# Fitting an antibody to a bacterial phosphatidylethanolamine-binding protein

This site on a bacterial phosphatidylethanolamine-binding protein is built mostly from loops, which mix glycines and prolines with charged and hydrophobic side chains. An antibody Fv has to cover the nonpolar patches while finding partners for the polar groups it takes away from water.

Target sequence: MTIKSPAFEQNQSIPVLYTCEGDDINPSLVFSDIPENTKSLALIMSDPDAPRGTFTHWLIWNISPELTEIEENEWPEGAEQGLNDGGSLGYMGPCPGQGIHHYHFTLYALSKKLDVNSNIKKEGLEREIETCLIEKAELMGLYRRQN

Starting Fv: VH: EVQLVQSGAEVKKPGASVKVSCKASGYTFTRFAIYWVRQAPGQGLEWIGEIVPVSGETNFNEKFKSRATLTVDTSTSTAYLELSSLRSEDTAVYYCARAGYKTYWGQGTLVTVSS VL: DIQMTQSPSSLSASVGDRVTITCKASQNVDYLFAWFQQKPGKAPKGLIYSVSLLESGVPSRFSGSGSGTDFTLTISSLQPEDFATYYCQQSLYTPFTFGQGTKVEIK

This is the structural model for those sequences.
């Protein structure tokens, strides 16, 4: 299983459009080679370089295993999105205070759909994922404040 | 255009309660936390607490936790602050604000507590 | 709780002057740090978010800078409408906290 973006390569810069210095919208993400027995997908975007420890930018689950792409600025039909650490549901773009930060988009293939509340935190979602995980894959992008 | 419109000024006696409303428009109400801040006359800004509209989950400044109640009505896109056991030092302008990178403020509600 | 300390608490300046206001946090808050302007009898208004990004409609004479625990608001050429109190805020840690404010008066 792989996760890629048409917008940036693995270990390369995330374009400004997808950050606090741009439109603050999610980039397009493309999924390949999803395991046959997958019943749902989940994705967590996080920044381990934030001052308070890991900052959660995006929690999304119950993505259809038939979905091969999350489009730019899209809430996939049937998927649920949780509260990011900035206080909104869904995607919050990179906005590092200083230096280059590493943004991890981790895709999880799950053997069941999750029945969890939209107020679940990253750690709670990870615990639920662990009970039914088939495979995971990661895309990592970089961002440094332009101004 | 994001707007937060609050209820009008209130005059209360010590020991009473007050309930301030904050009606949101111009965005999807359930997607952003609402928080409350107060400002006593001639003083700075003090955070009271926040509410996540989709779940009703709250988090409070410990100073207010025993007297403050935050609620939402998602059908009317309205948040509420209720403050009980009012004292004269609770005289302030109370603001609601929407969380996120950018902060949007309500116009404020003056609550006067006097005998 | 994160302590936010502004300097100075008040200042007087002439139209056209460069004004600098500083804010120091007791911990690194630069991920979610903002400046607000408040005119007498009005609600606070977003001025700068995420340290250095101007809110919509904010004039380019306003700028924010800093990182970690040390932040600066600069007005490059003070105008009569900039008479106000300025607050810094952190929203990375709960409870959210504000600086004590800096009152800017026109000479």
């Amino acid at each position: 299983m792989t996760i890629k973006s048409p917008a940036f390569e693995q270990n390369q810069s995330i374009p400004v459009l997808y950050t606090c210095e741009g439109d603050d919208i999610n980039p397009s993400l493309v999924f390949s080679d999803i395991p046959e027995n997958t019943k749902s997908l989940a994705l967590i975007m996080s920044d381990p370089d934030a001052p308070r420890g890991t900052f959660t930018h995006w929690l999304i689950w119950n993505i259809s295993p038939e979905l091969t792409e999350i489009e730019e600025n899209e809430w996939p039909e049937g998927a649920e999105q949780g509260l990011n650490d900035g206080g909104s549901l869904g995607y919050m773009g990179p906005c590092p205070g200083q230096g280059i930060h590493h943004y991890h988009f981790t895709l999880y293939a799950l053997s069941k759909k999750l029945d969890v509340n939209s107020n679940i935190k990253k750690e709670g979602l990870e615990r639920e994922i662990e009970t039914c995980l088939i495979e995971k894959a990661e895309l990592m992008g970089l961002y440094r404040r332009q101004n | 255009e994001v707007q937060l419109v609050q209820s009008g000024a209130e005059v209360k006696k010590p020991g009473a309660s007050v309930k301030v409303s904050c009606k949101a428009s111009g965005y999807t109400f359930t997607r952003f936390a609402i928080y409350w801040v107060r400002q006593a006359p001639g003083q700075g800004l003090e955070w009271i607490g926040e509410i996540v509209p989709v779940s009703g989950e709250t988090n409070f400044n410990e100073k207010f936790k025993s007297r403050a109640t935050l609620t939402v009505d998602t059908s009317t896109s309205t948040a509420y602050l209720e403050l009980s056991s009012l004292r004269s030092e609770d005289t302030a302008v109370y603001y609601c604000a929407r969380a996120g990178y950018k902060t949007y403020w309500g116009q404020g509600t003056l609550v006067t507590v006097s005998s | 709780d994160i302590q936010m300390t502004q300097s100075p608490s008040s200042l007087s300046a002439s139209v056209g002057d460069r004004v600098t206001i500083t804010c120091k946090a007791s911990q690194n808050v630069d991920y979610l740090f903002a400046w607000f302007q408040q005119k007498p009898g009005k609600a606070p208004k977003g001025l700068i978010y995420s340290v250095s990004l101007l809110e919509s409609g904010v004039p380019s004479r306003f700028s924010g800078s800093g990182s970690g625990t040390d932040f600066t608001l600069t007005i490059s050429s003070l105008q009569p409408e900039d008479f106000a109190t300025y607050y810094c805020q952190q929203s990375l840690y709960t409870p959210f906290t504000f600086g004590q404010g800096t009152k800017v008066e026109i000479k």

Every structure and binding outcome here comes from computation, not experiment. Residues are numbered sequentially along each chain, not by an antibody convention. Each variant is built on and compared with the baseline, the best design so far.

## Heavy-chain F32E + light-chain D30Y

This pair of swaps is predicted to be severely damaging. In the baseline, heavy-chain F32 in CDR-H1 rests against target S88, and light-chain D30 in CDR-L1 lies against target G97. The variant has no reliable pose. Trading an aromatic ring for a carboxylate may cost packing, but the added bulk of tyrosine could equally be responsible. Neither swap is kept.

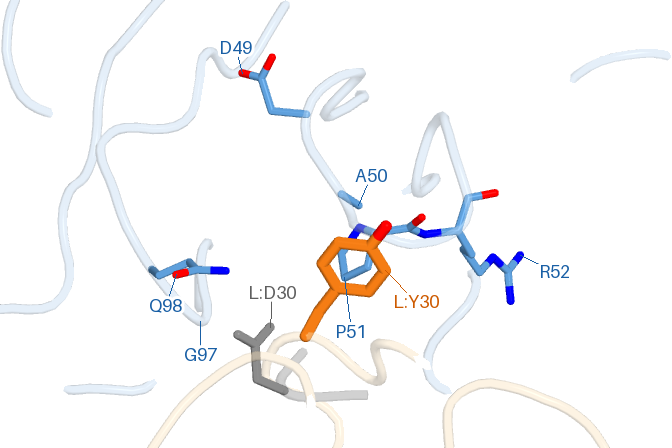
Light-chain D30Y, overlaid on the baseline pose near target P51 and G97, with the old side chain gray, the new one orange and target residues blue. Throughout, dashed lines are the polar contacts of just the one model drawn; the description keeps to bonds found in a majority of the models.

## Heavy-chain G100W

Heavy-chain G100W is predicted to be strongly damaging and is dropped. This CDR-H3 glycine only grazes target G86, and with tryptophan there the model cannot place the Fv convincingly. The loop probably either lacks room for an indole or needs glycine's backbone freedom.

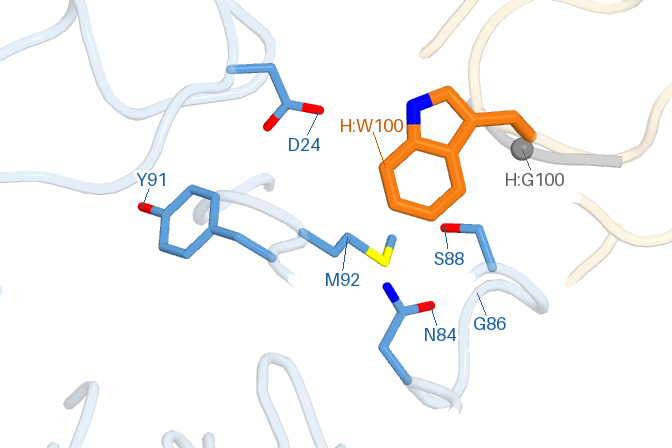
Heavy-chain G100W with target N84, G86, Y91 and M92.

## Heavy-chain S55Y + light-chain L32W + S50Y

Together, these aromatic swaps are predicted to be highly damaging. Originally, heavy-chain S55 in CDR-H2 touches target N119, light-chain L32 in CDR-L1 meets target F55, and light-chain S50 in CDR-L2 hydrogen-bonds through its backbone to target R145. No credible complex emerges with all three enlarged, which suggests crowding without locating it. The starting design remains the baseline.

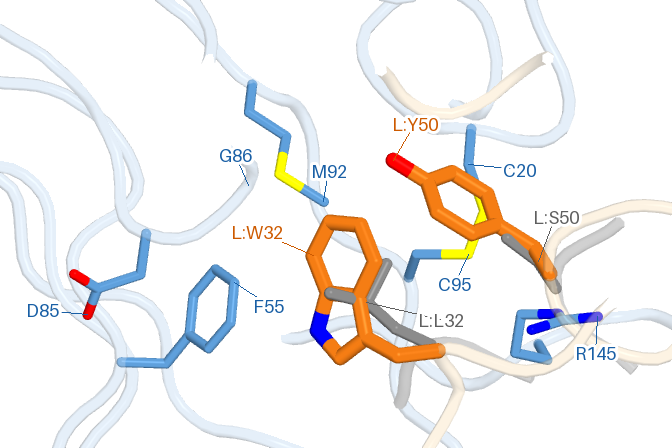
Light-chain L32W + S50Y with target F55, M92, C95 and R145.

## Light-chain S50Y

On its own, light-chain S50Y is predicted to be damaging, and it is discarded. Tyrosine could in principle keep the backbone hydrogen bond to target R145, yet the pose becomes uncertain, so the ring's size is the likely problem. The penalty is smaller than for the preceding variant, implying that at least one of its other swaps adds harm.

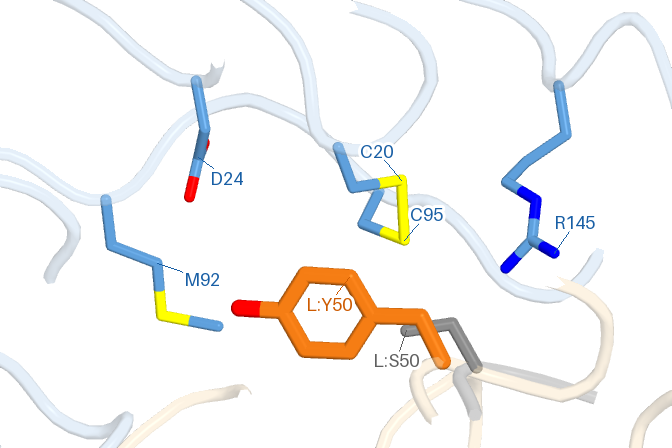
Light-chain S50Y with target C20, C95 and R145.

## Heavy-chain A99R + light-chain Y31F + V51I

This combination is predicted to be advantageous and becomes the baseline. Heavy-chain A99 in CDR-H3 scarcely reaches target G86 and G87. Arginine lies along both and hydrogen-bonds to the backbone of target D85 and G86. That suits a glycine-rich loop, whose accessible carbonyls are natural partners for a guanidinium group.

Light-chain Y31F in CDR-L1 gives up hydrogen bonds to target D47 and H57, along with packing against A50, H57 and P96. The ring stays on target F55 and C95 and gains M92, a nonpolar setting suited to phenylalanine. Next door, light-chain D30 trades packing on target G97 for a hydrogen bond to its backbone and picks up target P51. Light-chain V51I in CDR-L2 stays peripheral, brushing target R145 and now G97. The arginine offers an appealing explanation, but no swap is isolated here.

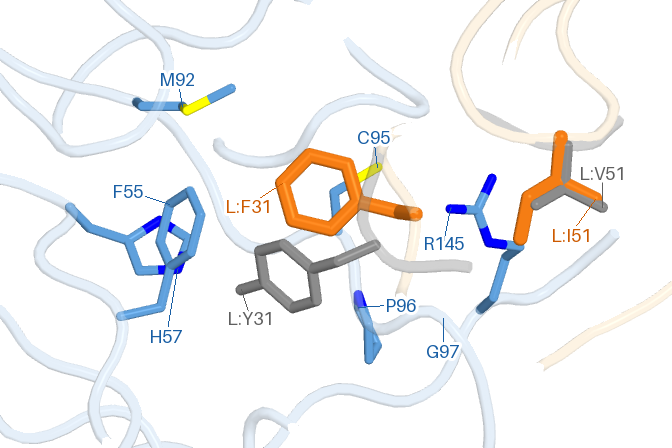
Light-chain Y31F + V51I with target F55, H57, M92, C95 and R145.

## Light-chain L53F

Light-chain L53F is predicted to be damaging, so leucine stays. In the baseline this CDR-L2 residue sits against target C20, while phenylalanine touches both C20 and E21. The contacts do not explain the loss, but they show that touching more of the target need not help.

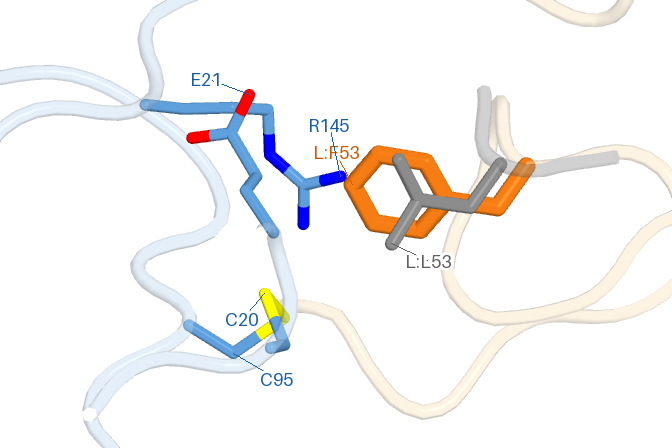
Light-chain L53F with target C20 and E21.

## Heavy-chain V52I + Y101L + light-chain F33L

These swaps are predicted to be tolerated, leaving the design about level, and none is carried forward. Heavy-chain position 52 in CDR-H2 contacts target L83 as either valine or isoleucine. Light-chain position 33 in CDR-L1 makes no lasting contact in either form.

Heavy-chain Y101 in CDR-H3 touches target C20, D24, M92 and C95 and hydrogen-bonds to the G93 backbone, whereas leucine retains only D24 and M92. Either tyrosine's additional contacts are worth little, or the other swaps compensate.

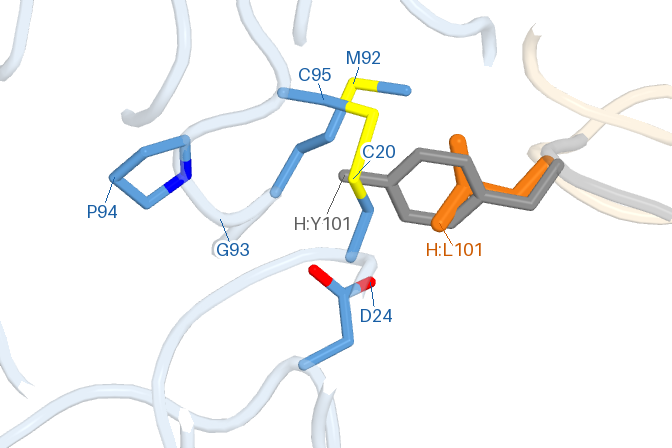
Heavy-chain Y101L with target C20, D24, M92, G93 and C95.

## Heavy-chain S55D + light-chain F33L

The pair is predicted to be advantageous, and both swaps join the baseline. Heavy-chain S55 rests on target N119, while aspartate only skims N117, S118 and N119. Light-chain position 33 still has no steady partner on the target. Elsewhere, heavy-chain Y101 loses target C95, and light-chain D30 comes close to the similarly charged target D47. None of this accounts for the gain. An effect on loop shape is possible, but neither swap can be singled out.

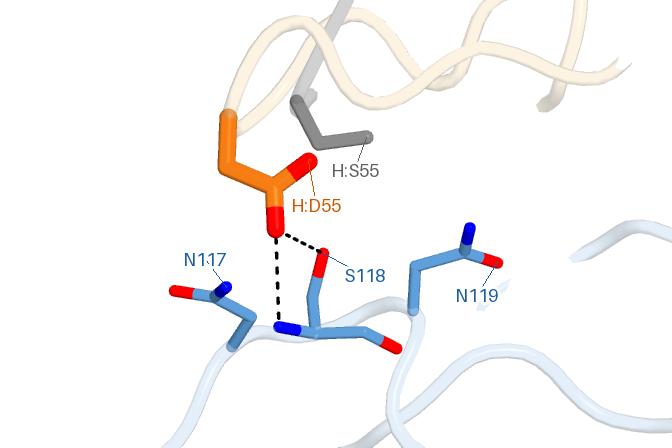
Heavy-chain S55D with target N117, S118 and N119.

## Heavy-chain A33H + T58H

Introducing these histidines is predicted to be severely damaging, and the baseline stands. Heavy-chain A33 in CDR-H1 shares a backbone-to-backbone hydrogen bond with target G87, while heavy-chain T58 in CDR-H2 has no persistent contact. The variant finds no dependable orientation. Closely paired backbones leave little room for an imidazole, making position 33 the likelier culprit, though it is not tested alone.

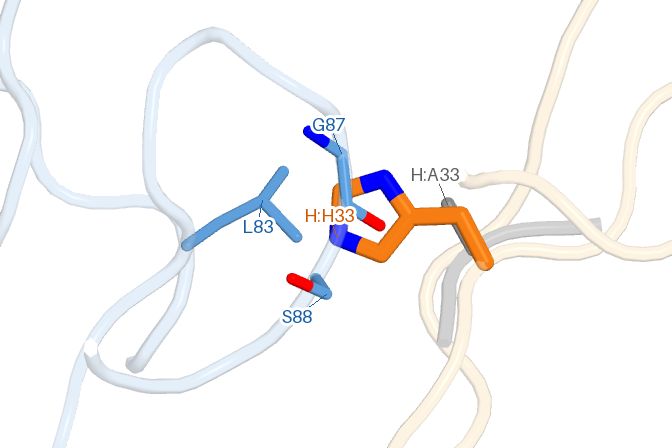
Heavy-chain A33H, overlaid on the baseline pose, with target L83, G87 and S88.

## Light-chain L32F + S50I + S52R

This set is predicted to be strongly damaging and is set aside. In the baseline, light-chain L32 leans on target F55, while light-chain S52 and the backbone of S50 both hydrogen-bond to target R145. The variant cannot be positioned reliably. An arginine facing target R145 may be repelled, and the other swaps may crowd the interface.

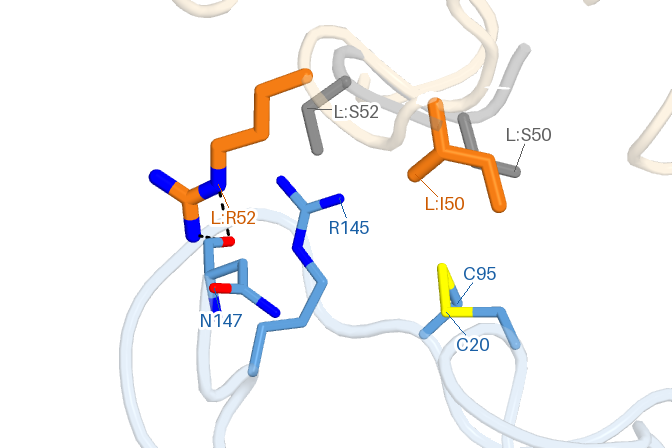
Light-chain S50I + S52R with target C95, R145 and N147.

## Heavy-chain Y101R

Heavy-chain Y101R is predicted to be advantageous and enters the baseline. Arginine preserves tyrosine's packing against target C20 and M92 and its hydrogen bond to the G93 backbone. It also recovers target C95 and turns the D24 contact into a salt bridge. Farther away, heavy-chain D55 gains packing and a hydrogen bond with target N117.

Here a single swap earns the credit. Arginine probably fits because its aliphatic stem covers the sulfur-containing residues while its charged tip pairs with the carboxylate, a pairing neither tyrosine nor leucine can supply.

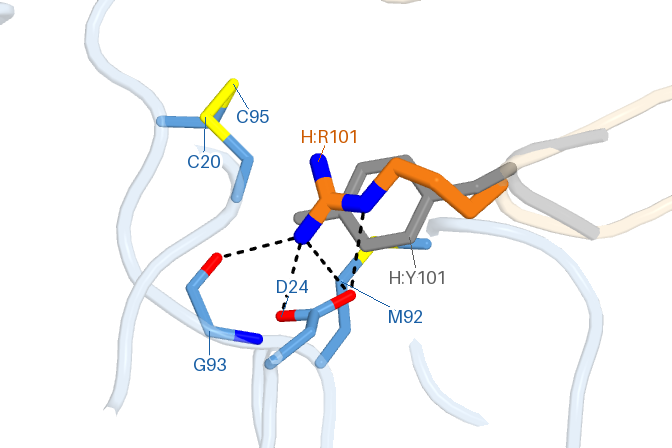
Heavy-chain Y101R with target C20, D24, M92, G93 and C95.

## Heavy-chain D55S + E57D

Both swaps together are predicted to be tolerated, with essentially no change, and the baseline keeps heavy-chain D55 and E57. Serine at 55 loses target N117 but still touches and hydrogen-bonds to N119. Position 57, also in CDR-H2, makes those same contacts with target N119 as either acid. The N117 contact therefore looks dispensable, which cautions against crediting the earlier gain to heavy-chain S55D alone.

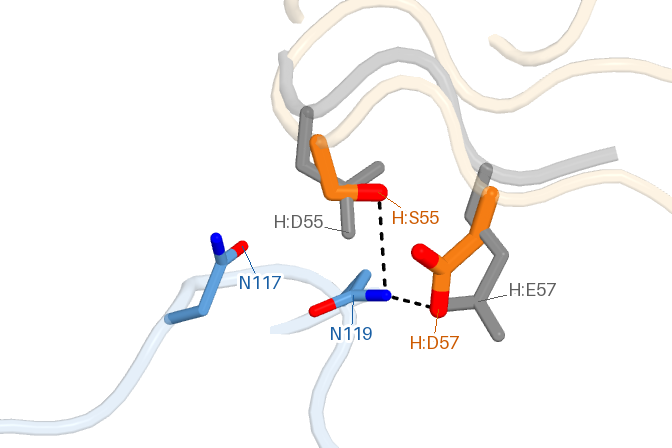
Heavy-chain D55S + E57D with target N117 and N119.

## Heavy-chain R99L + R101I + light-chain D30L

Making these three positions aliphatic is predicted to be highly damaging, so all stay as they are. The new side chains cannot reproduce the hydrogen bonds from heavy-chain R99 to target D85 and G86, from heavy-chain R101 to target G93, or from light-chain D30 to target G97. Nor can they form the salt bridge with target D24, and no trustworthy pose remains. These losses plausibly outweigh any relief of repulsion near target D47, though their shares are unknown.

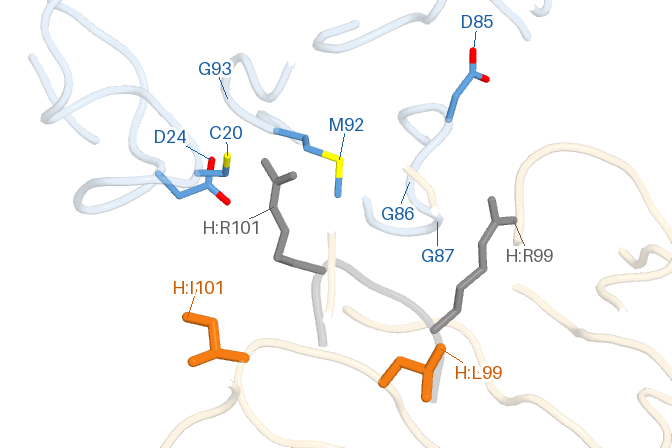
Heavy-chain R99L + R101I, overlaid on the baseline pose, with target D24, D85, G86 and G93.

## Light-chain S50T

Light-chain S50T is predicted to be damaging and is not adopted. Threonine keeps the backbone hydrogen bond to target R145 and adds contact with target C95. Across the interface, however, heavy-chain V54 moves from target S118 to L89, and heavy-chain D55 loses target N117. The extra methyl may nudge the whole Fv, consistent with the poor showing of variants carrying tyrosine or isoleucine here.

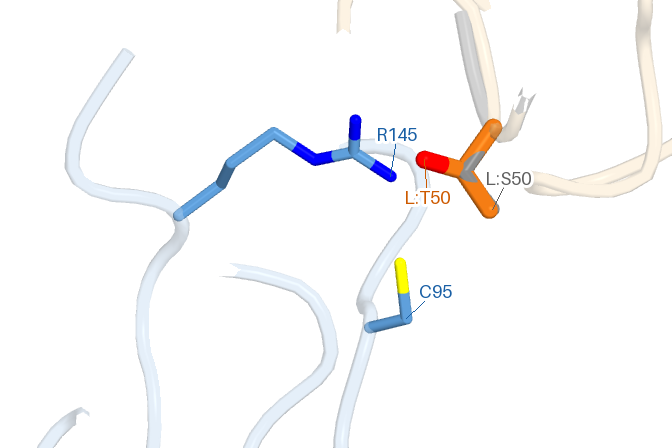
Light-chain S50T with target C95 and R145.

## What this target wants from a binder

The best design carries heavy-chain S55D + A99R + Y101R and light-chain Y31F + F33L + V51I. It is predicted to be far better than the start, with a well-defined modelled interface.

Final Fv: VH: EVQLVQSGAEVKKPGASVKVSCKASGYTFTRFAIYWVRQAPGQGLEWIGEIVPVDGETNFNEKFKSRATLTVDTSTSTAYLELSSLRSEDTAVYYCARRGRKTYWGQGTLVTVSS VL: DIQMTQSPSSLSASVGDRVTITCKASQNVDFLLAWFQQKPGKAPKGLIYSISLLESGVPSRFSGSGSGTDFTLTISSLQPEDFATYYCQQSLYTPFTFGQGTKVEIK

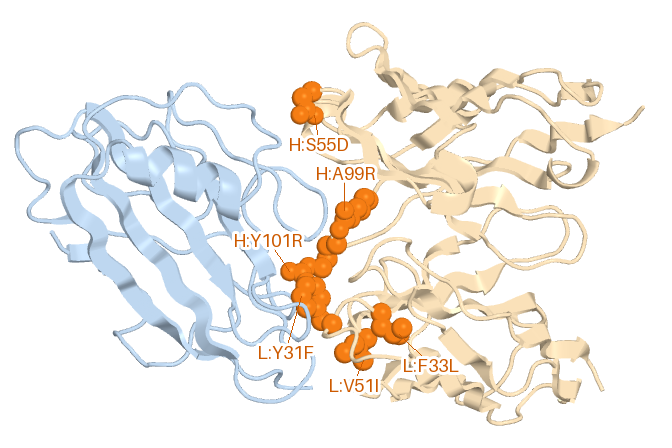
The final complex, with the target pale blue, the Fv pale orange and side chains that differ from the start as orange spheres.

The predictions favor long, positively charged hydrogen-bond donors in CDR-H3. The clearest case is heavy-chain R101 beside target D24. Heavy-chain R99, along the target D85–G87 backbone, is supported only in combinations. Nonpolar coverage comes from light-chain F31, L32 and L92 around target F55, light-chain L53 on target C20, and heavy-chain V52 on target L83. Heavy-chain R31 and A33 pair with the target backbone, while heavy-chain positions 55 and 57 accept more than one polar solution near target N119.

The predictions also favor keeping small residues small. Serine is preferred at light-chain 50 and glycine at heavy-chain 100, with less direct support for heavy-chain A33 and light-chain S52. They argue against bulk at those positions, phenylalanine at light-chain 53 and, more tentatively, positive charge facing target R145 or wholesale replacement of the charged contacts with hydrocarbon.